User: The target is a DUF222 domain-containing protein from an Actinomycetota bacterium: MTHEHEHETNHEDALAPAYVALDEAEVALADLEARCCKPERSPRMKALADTLADVRSGLGRVDDDHDAADQVYESLGDAGSQIGWLQVGCCAENRLPLYHTLLENLTLTQRTVKKATGGGH

The starting nanobody is: QVQLVESGGGPVEAGGSLRLSCAASGRTSSIISYAWFRQAPGKEREFLSVLNVPLGTISIADSVKGRFTMSRDPAKITVYLQMNGLKPEDTAVYYCAATRELSLGPLTSPSDYGDWGQGTQVTVSS

Where do they meet?

Advisor: On a helical surface of the target. Binder CDR1 lies near target E74, G77 and S81, CDR2 near target Q87 and L103, and CDR3 near target L76, L106 and Q110. Numbering is sequential along each chain. All structures, and all judgments of whether binding rises, falls or holds, are computed rather than measured. Each trial modifies the baseline, the best design so far.

User: Binder S30 rests against target G77. Should S30K go into affinity maturation?

Advisor: No; it is predicted to undermine binding. K30 forms salt bridges with target E74 and D78, so the new contacts don't explain the loss.

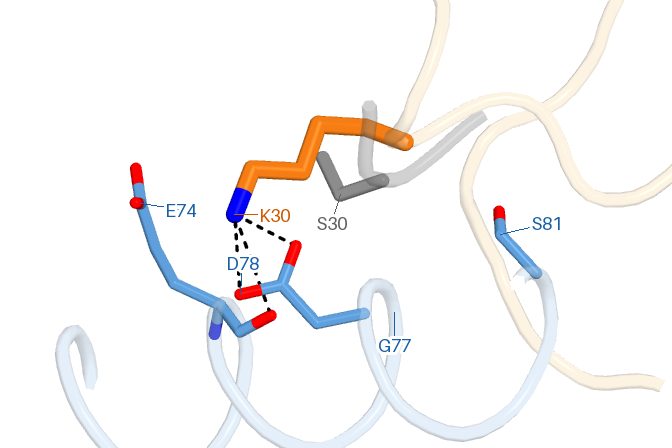
S30K, with the old side chain gray, the new one orange, and target E74, G77, D78 and S81 blue. Each close-up shows one of several predicted models, with close polar atoms joined by dashes; the text goes by what most predictions agree on, which may be fewer bonds.

User: Binder S103 grazes target L103, T107 and R111. Predict how S103N affects complex formation.

Advisor: It is predicted to be disfavoured. N103 holds no lasting contact; perhaps a larger side chain fits poorly here.

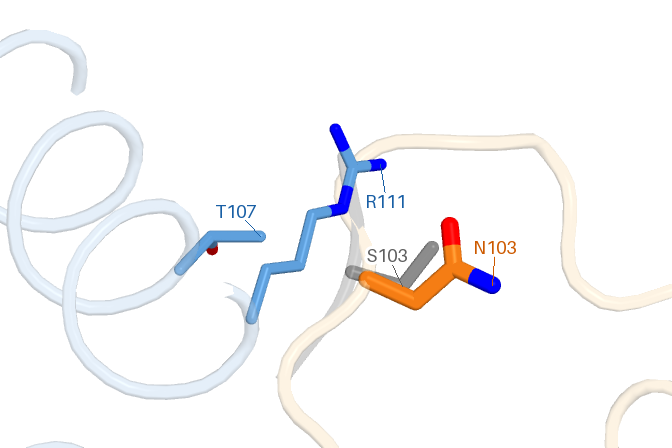
S103N beside target T107 and R111.

User: Binder I31 brushes target S81, and binder V53 packs against it. What is your verdict on I31R with V53N?

Advisor: Unfavourable; predicted binding drops sharply. No reliable bound arrangement emerges. Making two hydrophobic residues polar may disturb loop packing, but neither substitution is isolated.

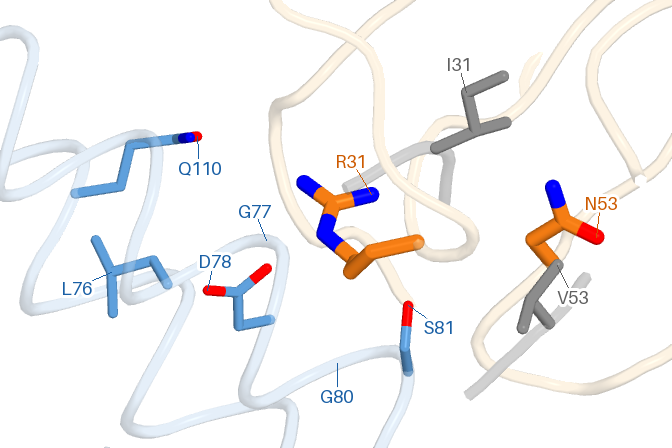
I31R and V53N near target G77, D78 and S81.

User: Binder R27 forms a salt bridge with target E74. Binder P54 contacts target G80 and L103, and its backbone hydrogen-bonds to target Q87. Should R27K with P54T advance?

Advisor: No; modelled binding weakens. Those contacts survive, and T54 adds a hydrogen bond to the target G80 backbone. Losing proline's rigidity or arginine's reach could outweigh that.

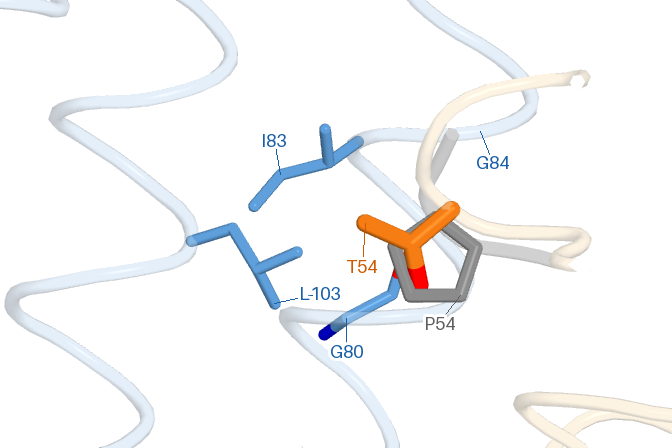
P54T among target G80, I83, G84 and L103.

User: What do you predict for P54G alone, at that same proline?

Advisor: Complex formation is expected to suffer. The nanobody has no dependable placement, plausibly because glycine removes the ring's packing and loosens CDR2.

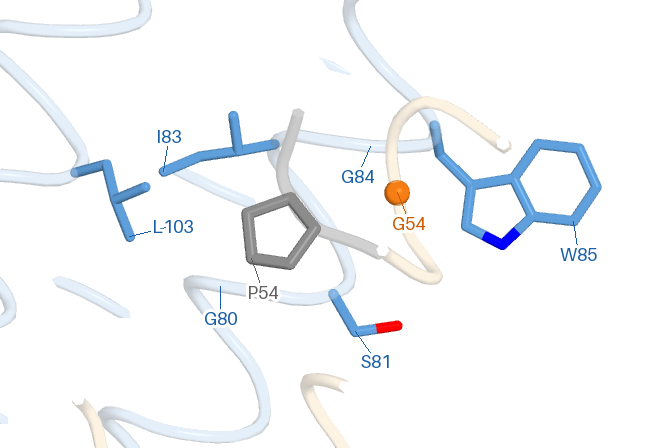
P54G, laid onto the baseline's pose, near target G80, I83 and L103.

User: Back at binder S103, with its light contacts, how do you rate S103P?

Advisor: Very unfavourable; computed binding falls steeply, and the pose is uncertain. Proline removes a backbone hydrogen-bond donor and may distort CDR3.

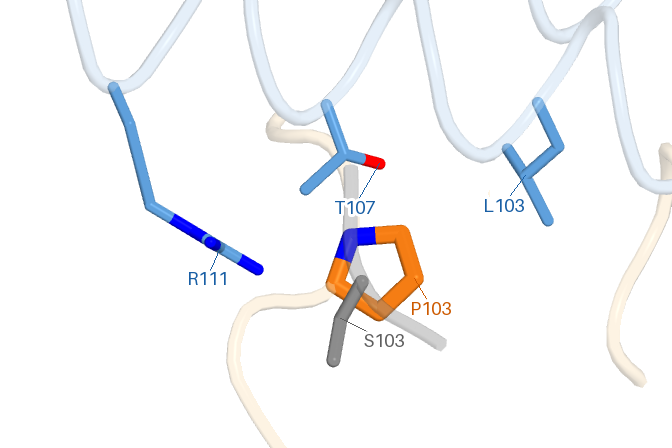
S103P near target L103, T107 and R111.

User: Binder L55 touches target H100 and L103, while binder L104 touches target L103 and E104. Should L55F with L104A go forward?

Advisor: No; the pair is predicted to undermine binding badly. With no trustworthy pose, crowding by phenylalanine and lost packing from alanine both remain possible causes.

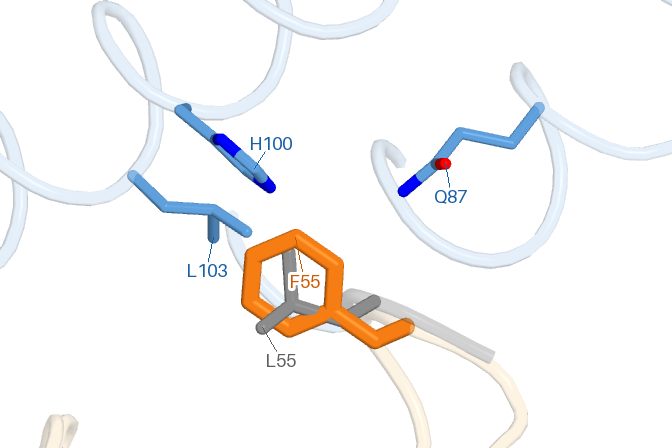
L55F beside target Q87, H100 and L103.

User: Binder I32 lies over target G77 and G80. Predict the effect of I32F.

Advisor: Complex formation is predicted to be strongly disfavoured, with no convincing arrangement. Glycines let a helix approach closely, probably leaving little room for a rigid ring.

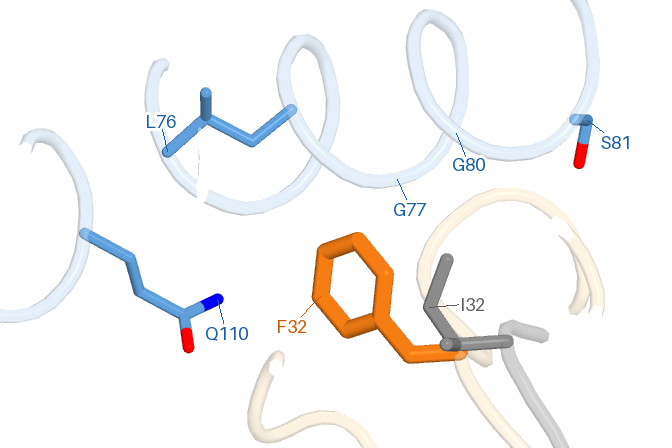
I32F facing target G77, G80 and S81.

User: Binder S30 and I32 both touch target G77. Your verdict on S30N with I32L?

Advisor: Favourable; predicted binding goes up, and this becomes the baseline. N30 keeps target G77 and hydrogen-bonds to target E74, while L32 rests on target G80. The added bond may help, though either substitution could be responsible.

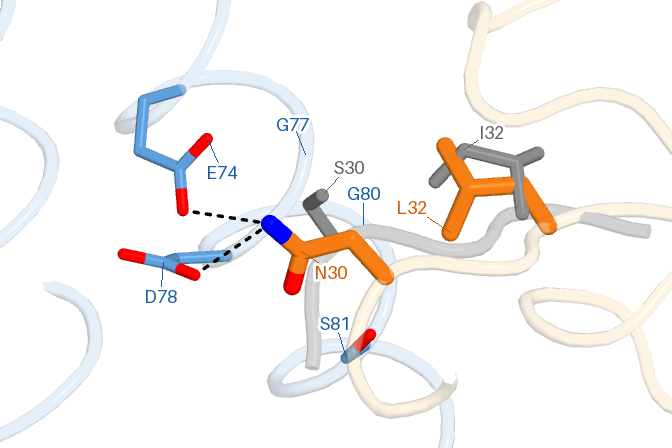
S30N and I32L near target E74, G77 and G80.

User: The backbones of binder S29 and L102 hydrogen-bond to target S81 and Q110 respectively, and L102 nestles against target L76, L106 and T107. Should S29D with L102H advance?

Advisor: No; binding is expected to weaken. Those contacts persist, and H102 adds a hydrogen bond to the target L76 backbone. Burying a polar ring, or placing aspartate near target acids, may be costly.

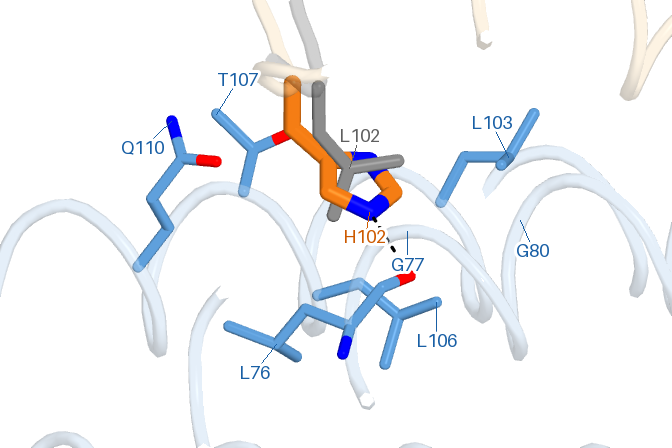
L102H among target L76, L106, T107 and Q110.

User: Binder N30 contacts target E74 and G77, binder T57 has no steady partner, and binder S103 skims target L103 and T107. Predict N30R, T57R and S103Y together.

Advisor: The complex is predicted to be heavily disfavoured and cannot be placed reliably. Excess bulk at binder 103 would fit the S103N result, but the effects are inseparable.

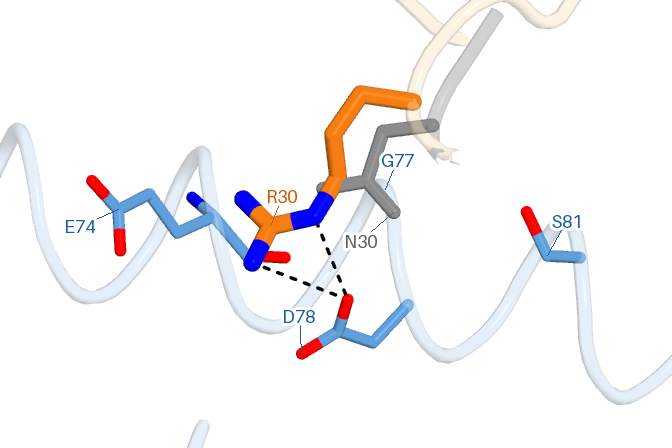
N30R near target E74, G77 and D78.

User: Binder L32 touches target G80, binder L55 touches target L103, and binder L102 sits against target L76 and L106. How do you judge L32I, L55H and L102A combined?

Advisor: Unfavourable; modelled binding plunges, leaving no credible pose. Stripping away L102's hydrophobic packing is a plausible contributor.

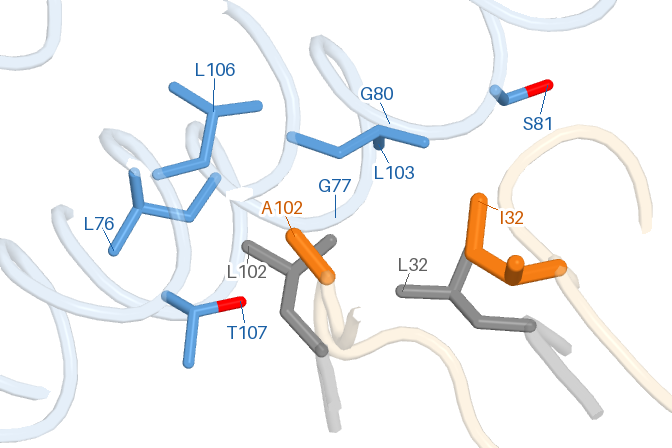
L102A and L32I near target L76, G80 and L106.

User: Binder S29 bonds to target S81, and binder L32 meets target G80. Should S29A with L32K go into maturation?

Advisor: Optional; predicted binding is about the same, so the baseline stays. A29 keeps the backbone bond, and K32 hydrogen-bonds to target S81 and the G77 backbone. Those gains may just offset the cost of desolvating lysine.

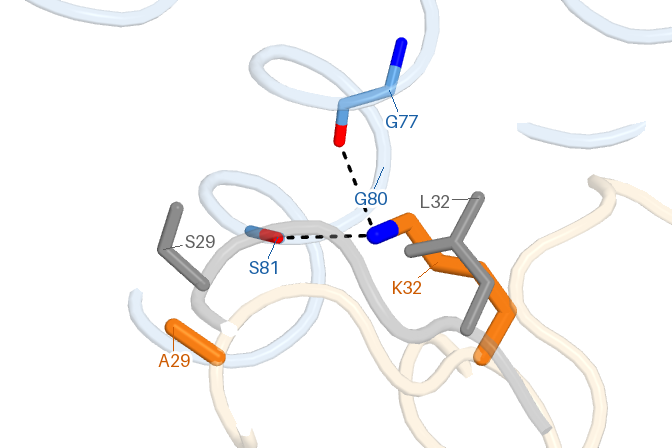
L32K and S29A beside target G77, G80 and S81.

User: Binder N30 bonds to target E74, and binder P54 contacts target G80, I83, Q87 and L103. What do you expect from N30R with P54A?

Advisor: Complex formation is predicted to be disfavoured. R30 gains salt bridges to target E74 and D78, but A54 loses target G80 and the Q87 bond. Both substitutions resemble earlier setbacks, so either may contribute.

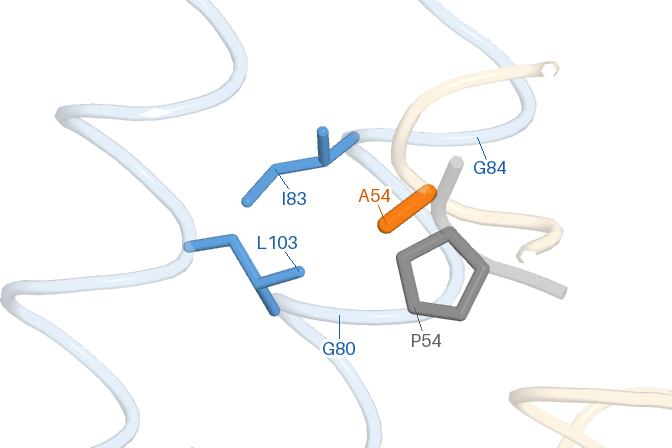
P54A among target G80, I83, G84 and L103.

User: Binder L55 leans on target L103. What verdict does L55Q get?

Advisor: Favourable; computed binding rises, and L55Q joins the baseline. Q55 only brushes target Q87 and L103, so contacts don't account for the gain. A partly exposed position might suit a polar amide.

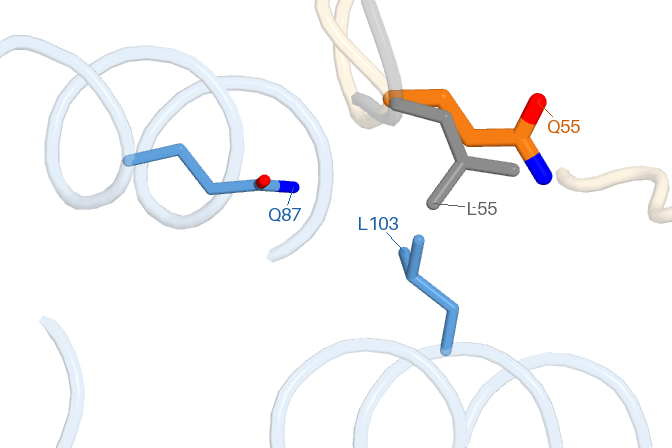
L55Q beside target Q87 and L103.

User: Binder L32 now touches target G77, G80 and S81, while binder T99 and R100 make no stable contact. Should L32A, T99S and R100Y advance together?

Advisor: Yes; they are predicted to boost binding and are carried forward. A32 and S99 lack steady contacts, while Y100's backbone hydrogen-bonds to target Q110. Binder R27 and S29 also engage target D78, and binder Q55 packs against target L103. The loops may settle more snugly, though no single substitution can be credited.

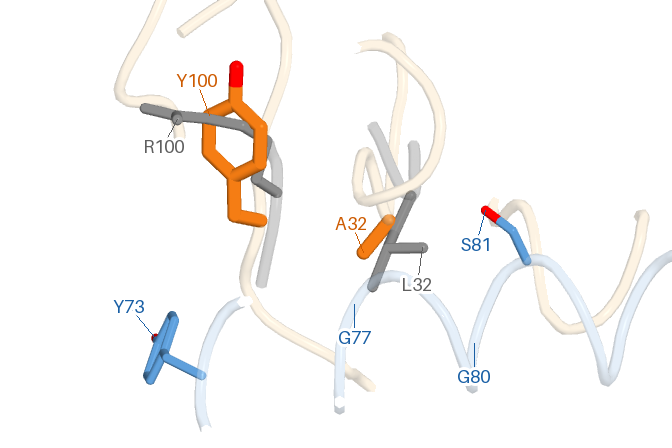
L32A and R100Y near target Y73, G77, G80 and S81.

User: Which design is best overall?

Advisor: The one carrying S30N, I32A, L55Q, T99S and R100Y, with a confidently modelled interface and far better predicted binding than the start: QVQLVESGGGPVEAGGSLRLSCAASGRTSNIASYAWFRQAPGKEREFLSVLNVPQGTISIADSVKGRFTMSRDPAKITVYLQMNGLKPEDTAVYYCAASYELSLGPLTSPSDYGDWGQGTQVTVSS

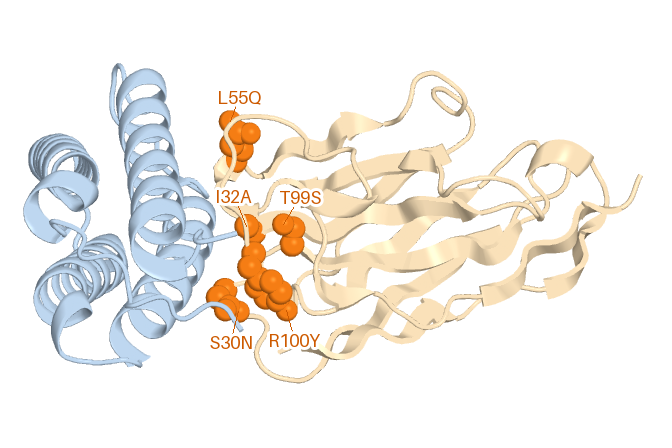
The final complex, with the target pale blue, the binder pale orange and side chains that differ from the start as orange spheres.

User: What does this target want from a binder?

Advisor: The predictions favour aliphatic packing from binder L102 and L104, which together cover target L76, L103 and L106, and backbone bonds from binder Y100 and L102 to target Q110. In CDR2 they favour V53 against target S81, a rigid P54 over target G80, and glutamine over leucine at 55. In CDR1, charged R27 and small polar S29 and N30 meet target E74 and D78, while 32 can be as small as alanine.

They argue against phenylalanine at binder 32 and against replacing binder P54 or S103. Changes to binder L102 and L104 also fare poorly, though only combinations are tested. Long cationic residues at binder 30 appear only in designs predicted to bind worse, even when they add salt bridges.